# An antibody against a homeodomain, one change at a time

The target is a homeobox domain-containing protein from Bilateria, and the sequence shown may be just one domain of it.

Target sequence: MQSTRVRTVLNEKQLMTLKACYAANARPDAMMKEHLVEMTGLSPRVIRVWFQNKRCKDKKRQIAMKHLQQKAETV

Starting antibody, heavy chain (HC) then light chain (LC), each numbered sequentially from its first residue: VH: EVQLQESGPSLVKPSQTLSLTCSVTGDSDTSFLLNWIRKFPGNKLEYMGYILRSGRTLYNPSLESRISITRDTSKNQYYLQLNSVTTEDTATYFCARQEIFEPPEYWGQGTTLTVSS VL: QAVVTQESALTTSPGETVTLTCRSSTGAVTMFPWGNWVQEKPDHLFTGLIGGMNDRAPGVPARFSGSLIGDKAALTITGAQTEDEAIYFCALLYGLLYVFGGGTKLTVL

Here is the predicted structure of the unmutated complex.
Amino acid sequence: MQSTRVRTVLNEKQLMTLKACYAANARPDAMMKEHLVEMTGLSPRVIRVWFQNKRCKDKKRQIAMKHLQQKAETV
Amino acid sequence: EVQLQESGPSLVKPSQTLSLTCSVTGDSDTSFLLNWIRKFPGNKLEYMGYILRSGRTLYNPSLESRISITRDTSKNQYYLQLNSVTTEDTATYFCARQEIFEPPEYWGQGTTLTVSS
Amino acid sequence: QAVVTQESALTTSPGETVTLTCRSSTGAVTMFPWGNWVQEKPDHLFTGLIGGMNDRAPGVPARFSGSLIGDKAALTITGAQTEDEAIYFCALLYGLLYVFGGGTKLTVL
């Protein structure tokens, strides 16, 4: 996944807040996004793109792990 | 120097609504969360929810249908309302002030509520 | 939903190093490598010790430190003192709310 439009560098606290939310809810609704805006100071767009990219990254990882498991099962 | 103190009834009957007040003194203009936390008999802590400076709240899902946290900024007071209480709500209730991303640093002394008929 | 598990009790002696642990039922501790720690002394005297970035709260002695040991959060007291006898709760962040562990009663004899 390449997103060349997100130029915001997240500090550790902002990143860990987004990760904590993602662990419980990978698709936050609008109210939760506004909550995250207040907690992190990040714009709604930065938050939305971060969640989209995280979901995409995790989906790619799941597909790769499934292929590795399938190879191990044929041995 | 931040001080918090809970106040409210010590005894409430089942099915009634619990209402508690947290009075805050010595507070500065920093960003924070005001939390409500309760400690059950047997020493289990439950994080009930919080209110942000804007008035936005987030509640423990187990309480979401019964809980309301509000504030009066002119009095620097915060309120907990818990509807339809049962004996399982018997606990010591604390308000606690927390900087975003930190543990609750300043706690009130707690107020013990017994729910009994 | 998440369950946070701590040792129920630990005993140490003055001058000893003791480590308390905090495990999440949802797997490895992934919110912060250091966890969040709160101390309770008698008469419901609660104070925050260690924040999510493993920062000691103001006034917390340097003998308290937070870490990640394997897949658990840990609180280490290096050179325990009798005044450290207390109940220690860890709190892990889940969905922007903290979930507390059951607490570890530390006895210093």

Nothing here was measured in a lab: the structures are computed, and each effect was called from a structure prediction model's own score for the interface.

## The third loops of both chains

Against the reference, which at this point was the starting design, the HC T57N, HC F101L and LC L96V candidate was predicted to lose on affinity, by a wide margin. LC L96, in the third light-chain loop (CDR-L3), had sat against target M32, L36 and M39. HC F101, in the third heavy-chain loop (CDR-H3), had covered target K13 and T17, while HC T57, in the second (CDR-H2), only grazed H35. None of the three replacements could be placed with confidence. Trimming leucine to valine may have left a gap among greasy target side chains, but nothing here separates the three changes. The starting design remained the reference.

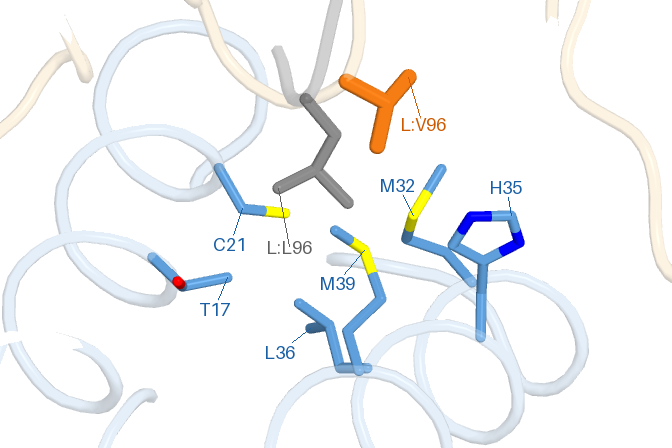
LC L96V, laid onto the earlier design's pose, near target T17, C21, M32, H35, L36 and M39, with the old side chain gray, the new one orange and the target blue. Dashes in these pictures mark polar contacts in a single prediction; only those that persist from model to model count as bonds in the text.

The HC F101I and LC G95Y candidate showed essentially unchanged predicted binding to the target. HC I101 touched T17, as F101 had, but met M16 instead of K13. In CDR-L3, G95 had only brushed target A20, C21 and A24. Y95 lay against C21, A24 and N25, hydrogen-bonded to N25, and paired its backbone with that of A20. Meanwhile LC L96 lost its contact with L36, which may have offset the tyrosine's gains. Neither change was carried forward.

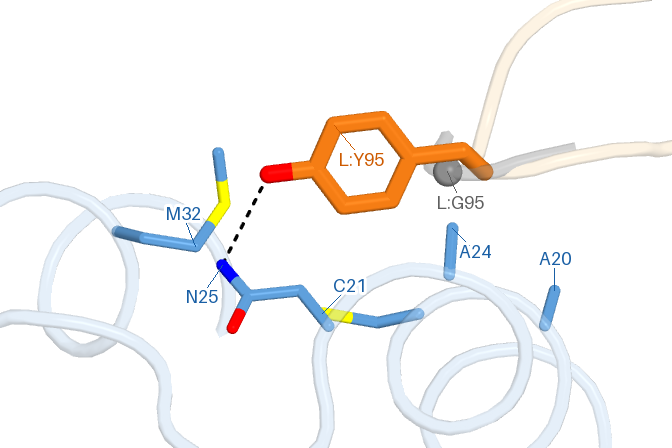
LC G95Y near target A20, C21, A24, N25 and M32.

Introducing HC F101L together with LC L96V was predicted to lower binding to the target, and by a large step. The contacts at stake were F101's with K13 and T17, and L96's with M32, L36 and M39. Again, neither new side chain could be placed reliably. HC T57N was absent this time, so a loss of this size did not depend on it. Valine's smaller side chain is a plausible culprit, though the pair does not isolate it. The reference stayed as it was.

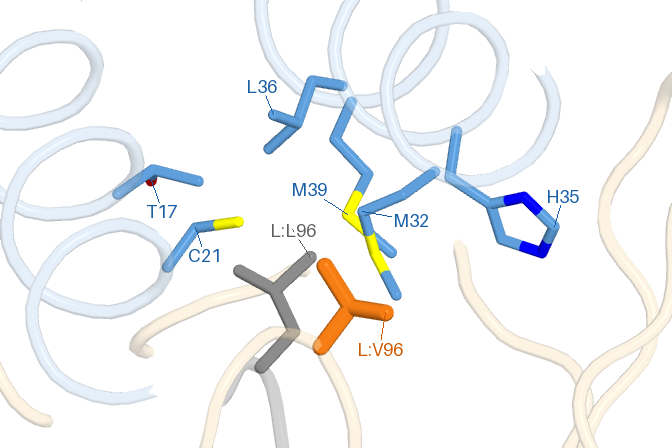
LC L96V near target T17, C21, M32, H35, L36 and M39.

Introduced into the binder, HC F101L and LC F32Y gave a predicted affinity that was improved. HC L101 kept F101's contacts with K13 and T17, and LC Y32, in the first light-chain loop (CDR-L1), stayed against M16 just as F32 had. The listed contacts therefore do not explain the gain. They do show that leucine at HC 101 can be accommodated, which shifts suspicion for the earlier losses toward valine at LC 96. Both changes were carried forward into a new reference.

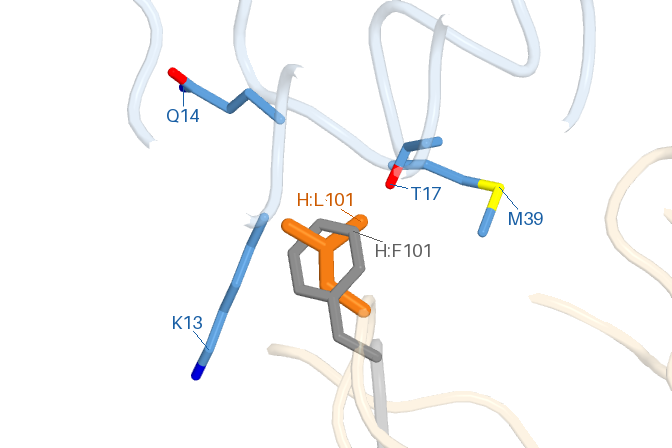
HC F101L near target K13, Q14, T17 and M39.

## The second heavy-chain loop

When HC Y50L and LC G52R were introduced into the reference, predicted binding to the target was greatly weakened. HC Y50, in CDR-H2, had hydrogen-bonded to H35 and lain against both H35 and M39. Leucine has no polar group in its side chain and no aromatic ring, a likely reason for the loss. LC G52, in CDR-L2, had made no steady target contact. Neither replacement settled into a dependable position, so the arginine's share is unknown. The reference was kept.

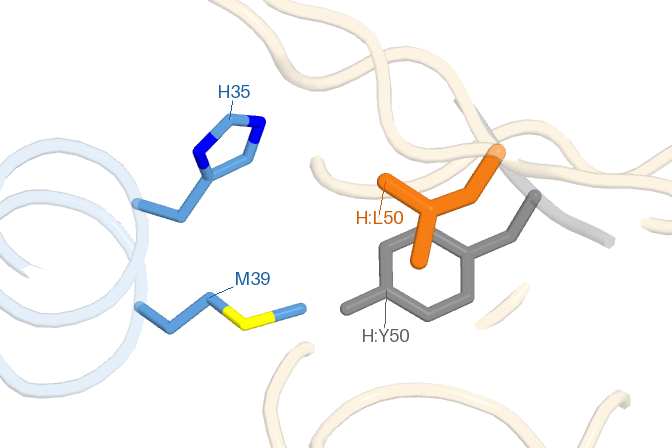
HC Y50L near target H35 and M39.

Against the reference, the HC R56L and LC M31D candidate was predicted to win on affinity. HC R56, in CDR-H2, had formed salt bridges with E34 and E38 while resting on E34 and H35. L56 kept the contact with E34 and H35 but gave up both salt bridges. LC M31, in CDR-L1, had only grazed M16 and K19, and D31 made no steady contact, though nearby LC P33 now rested on M16. Arginine's charge is costly to strip of water, a cost leucine avoids, and that may be why the trade paid. The two changes were not separated, and both entered the reference.

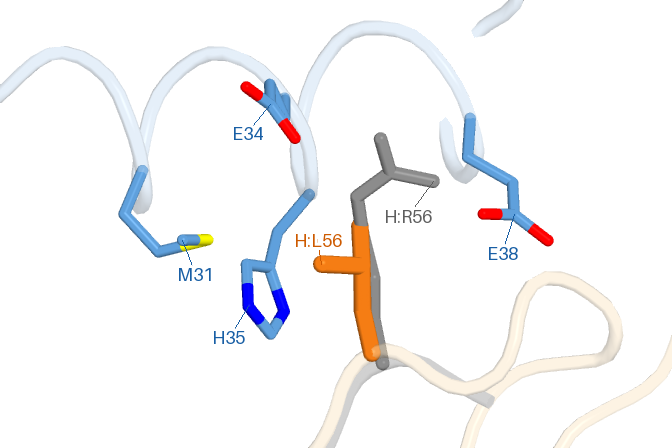
HC R56L near target M31, E34, H35 and E38.

## The first light-chain loop

The LC P33S and LC W34L candidate showed reduced predicted binding to the target. P33 had rested on M16, whereas S33 made no steady contact. L34 did reach M16, where W34 had touched nothing consistently. Around them, LC M53 lost its contacts with E12 and M16, and LC G95 lost its backbone hydrogen bond with A20. Serine is small and polar, so it probably offered the greasy methionine less than proline did. The reference did not change.

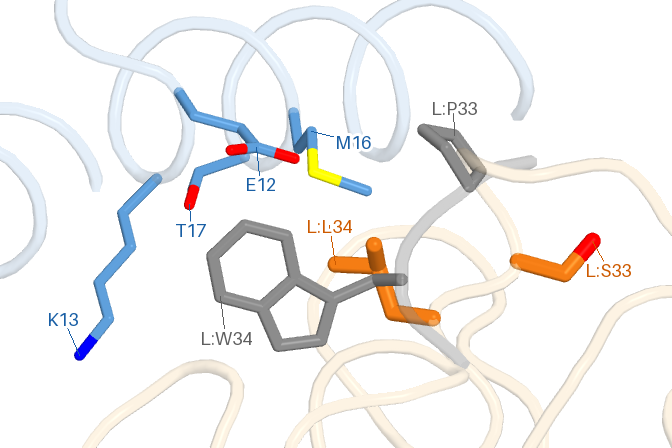
LC W34L and LC P33S near target E12, K13, M16 and T17.

Introducing LC W34L and LC Y94S was predicted to leave binding to the target intact. L34 again touched M16, while S94, in CDR-L3, lost the contact Y94 had made with A24. The heavy chain shifted too. E99 gained a salt bridge with K13 and I100 a backbone hydrogen bond to it, but Y50 lost its hydrogen bond to H35, L58 its contact with M32, and L101 its contact with T17. Gains and losses may simply have balanced. Since W34L was present here without a penalty, the previous loss points more toward P33S, without proving it. Neither change was kept.

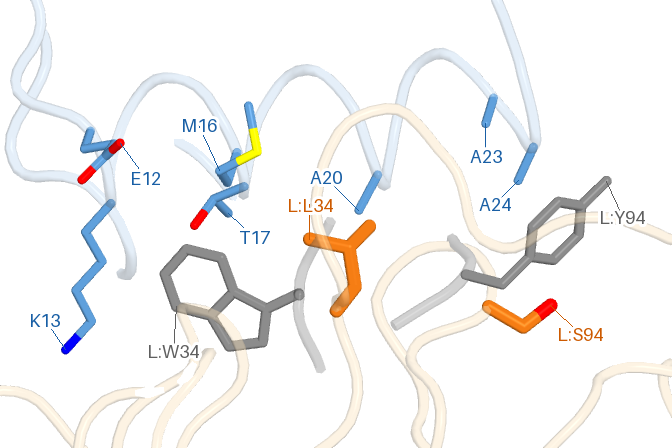
LC W34L and LC Y94S near target E12, K13, M16, T17, A20, A23 and A24.

## The H35 and E38 patch, and the light-chain rim

Introduced into the binder, HC L52R and LC Y94R gave a predicted affinity that was compromised. HC L52, in CDR-H2, had lain against H35, E38 and M39. R52 formed a salt bridge with E38 but let go of H35 and M39. LC R94 only skimmed A20 and A24, a weaker hold than Y94 had on A24. HC S54 also lost its backbone hydrogen bond to E38. The new charge pair probably did not repay the lost greasy contact. The reference stood.

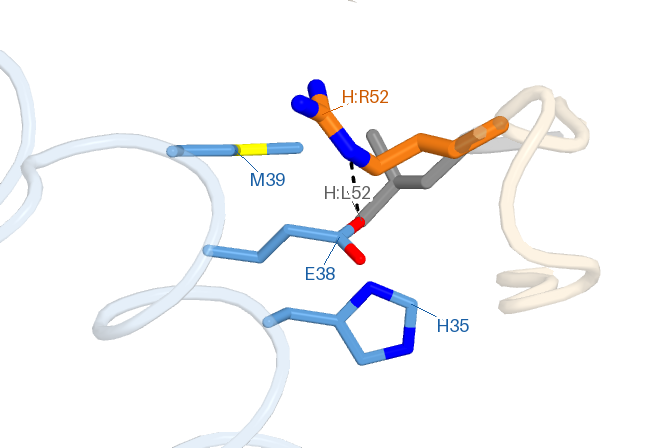
HC L52R near target H35, E38 and M39.

When LC D55E and LC G95K were introduced into the reference, predicted binding to the target was weakened. D55, in CDR-L2, had formed a salt bridge with K13. E55 carries the same charge on a longer side chain, yet made no steady contact. K95 gained A24 but lost the backbone hydrogen bond G95 had shared with A20. The missing charge pair may have contributed, though the two changes cannot be told apart. Both were dropped.

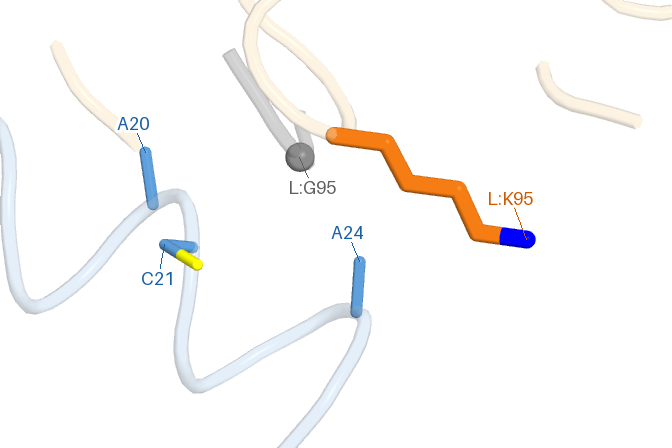
LC G95K near target A20, C21 and A24.

## The heavy chain's greasy contacts

Against the reference, the HC L58F and HC L101A candidate was predicted to lose on affinity, by a wide margin. L58, in CDR-H2, had covered M32, and L101, in CDR-H3, had covered K13 and T17. Neither replacement was positioned with any certainty. Alanine is probably too small to fill leucine's place at 101, but the part played by phenylalanine at 58 remains open. The reference was unchanged.

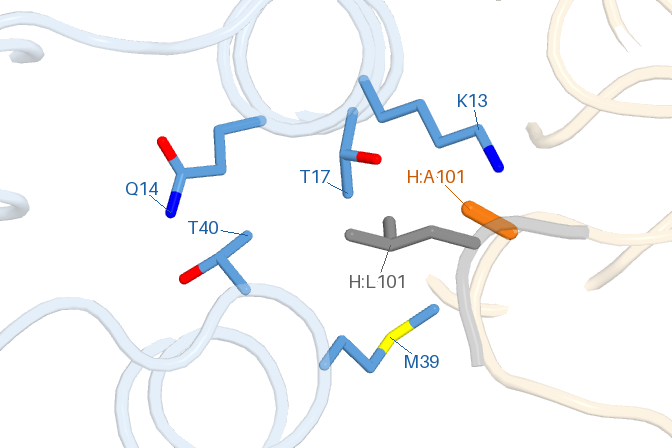
HC L101A near target K13, Q14, T17, M39 and T40.

The HC Y50L and HC T57N candidate showed sharply reduced predicted binding to the target. Y50 had again supplied its hydrogen bond to H35 and its contact with H35 and M39, while the backbone of T57 had bonded to H35. Neither new residue had a trustworthy position. Leucine at 50 had now met a large loss beside two different partners, which strengthens the inference that the tyrosine matters. T57N has not been tested alone. The reference stayed put.

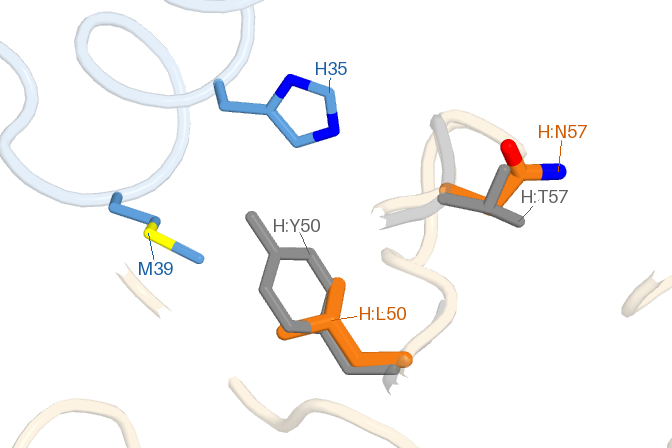
HC Y50L and HC T57N near target H35 and M39.

Introducing HC L52V, HC L56K and LC M53K was predicted to lower binding to the target, again by a large step. V52 kept E38 but lost H35 and M39, the same two contacts that arginine had lost there. K56 held on to E34, lost H35 and formed no salt bridge. LC K53, in CDR-L2, gained a salt bridge with E12 but gave up M16. Valine's shorter side chain likely contributed, though three changes together cannot be ranked. None was adopted.

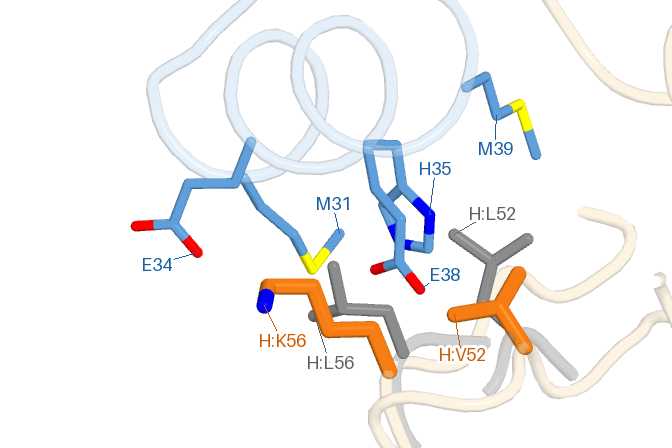
HC L56K and HC L52V near target M31, E34, H35, E38 and M39.

## Both heavy-chain loops and the light chain together

Introduced into the binder, HC R53K, HC P104M and LC W34L gave a predicted affinity that was improved. K53, in CDR-H2, kept the hydrogen bond to E38 that R53 had made through its backbone. Neither P104 nor M104, in CDR-H3, held a steady contact, and LC L34 only grazed M16 and A20. Elsewhere, HC E99 gained a salt bridge with K13, while HC T57 lost its backbone bond to H35 and LC M53 its contact with M16. The added charge pair may have helped, although it had also appeared in a candidate that merely held level. All three changes were carried into the reference.

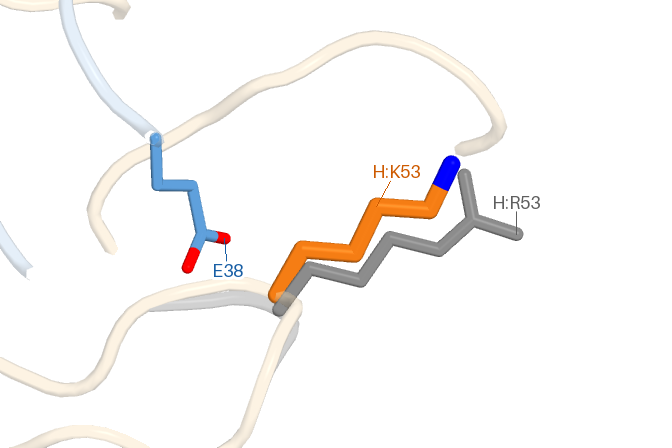
HC R53K near target E38.

When HC Y50L and HC E99Q were introduced into the reference, predicted binding to the target was greatly weakened. L50 only skimmed M39 and lost H35 altogether. Q99, which is neutral, no longer formed E99's salt bridge with K13. HC L33 also lost M39, and HC L101 lost M16. Leucine's missing ring and polar group again offer a likely reason, and the lost charge at 99 may have added to it. The reference held.

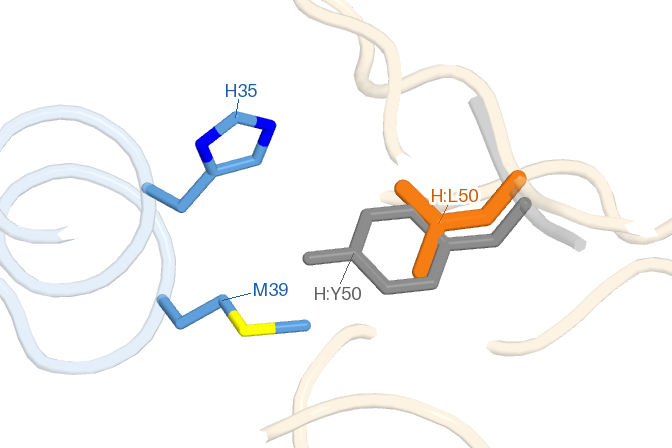
HC Y50L near target H35 and M39.

Against the reference, the HC I100P and LC Y32P candidate was predicted to tie on affinity. P100, in CDR-H3, kept I100's contact with M39 but lost T17. P32 lost Y32's contacts with M16 and K19, and in CDR-L3, L93 let go of A20 and L96 of L36. The contacts do not explain why these losses carried no predicted penalty. Neither change was adopted.

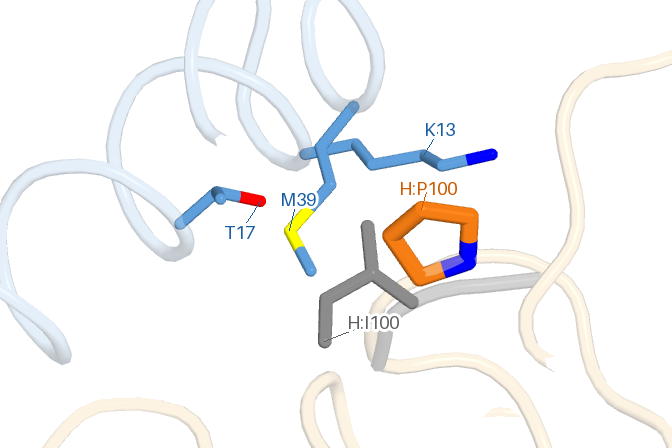
HC I100P near target K13, T17 and M39.

## The finished interface

The best design overall was therefore the one that added HC R53K, HC P104M and LC W34L to the earlier HC F101L, LC F32Y, HC R56L and LC M31D. It was predicted to bind far better than the starting antibody, with moderate confidence in its interface.

Final design, HC then LC: VH: EVQLQESGPSLVKPSQTLSLTCSVTGDSDTSFLLNWIRKFPGNKLEYMGYILKSGLTLYNPSLESRISITRDTSKNQYYLQLNSVTTEDTATYFCARQEILEPMEYWGQGTTLTVSS VL: QAVVTQESALTTSPGETVTLTCRSSTGAVTDYPLGNWVQEKPDHLFTGLIGGMNDRAPGVPARFSGSLIGDKAALTITGAQTEDEAIYFCALLYGLLYVFGGGTKLTVL

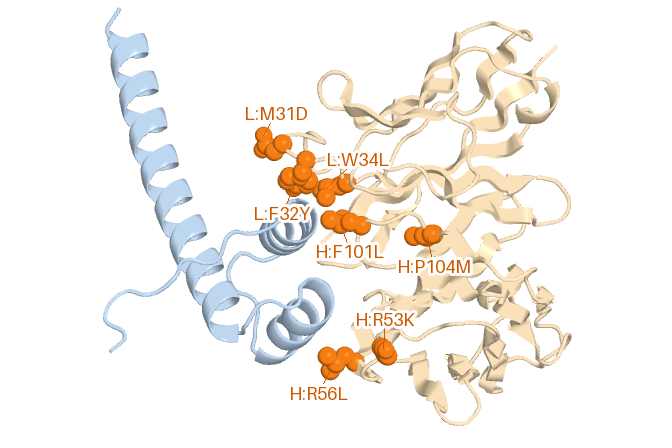
The whole final complex, with the target pale blue, the binder pale orange, and the side chains that differ from the start shown as orange spheres.

## What this target wants from a binder

The predictions favor greasy side chains over target M16, M32, L36 and M39, with a few polar contacts at K13, H35 and E38.

HC 50 is the clearest case for an aromatic residue with a polar group: tyrosine served well, and leucine came with a large loss in all three pairings. The hydrogen bond to H35 may not be the whole story, since one candidate lost it and still held level. HC 52 favors leucine, because both arginine and valine gave up H35 and M39 in losing candidates. HC 56 seems to prefer leucine to arginine or lysine, and HC 101 accepts leucine, while alanine there accompanied a large loss. On the light chain, leucine at 96 and proline at 33 look worth keeping. LC 32 is more forgiving, as proline held level there.

K13 favors acidic partners, with HC E99 and HC E102 filling that role in the final design, though E102 was never varied. Near E38, a new salt bridge did not make up for lost greasy contact. The things to avoid, then, are shortening the central leucines, replacing HC Y50, and trading snug contact for charge. Most changes were tried in company, so these remain predicted preferences rather than proven rules.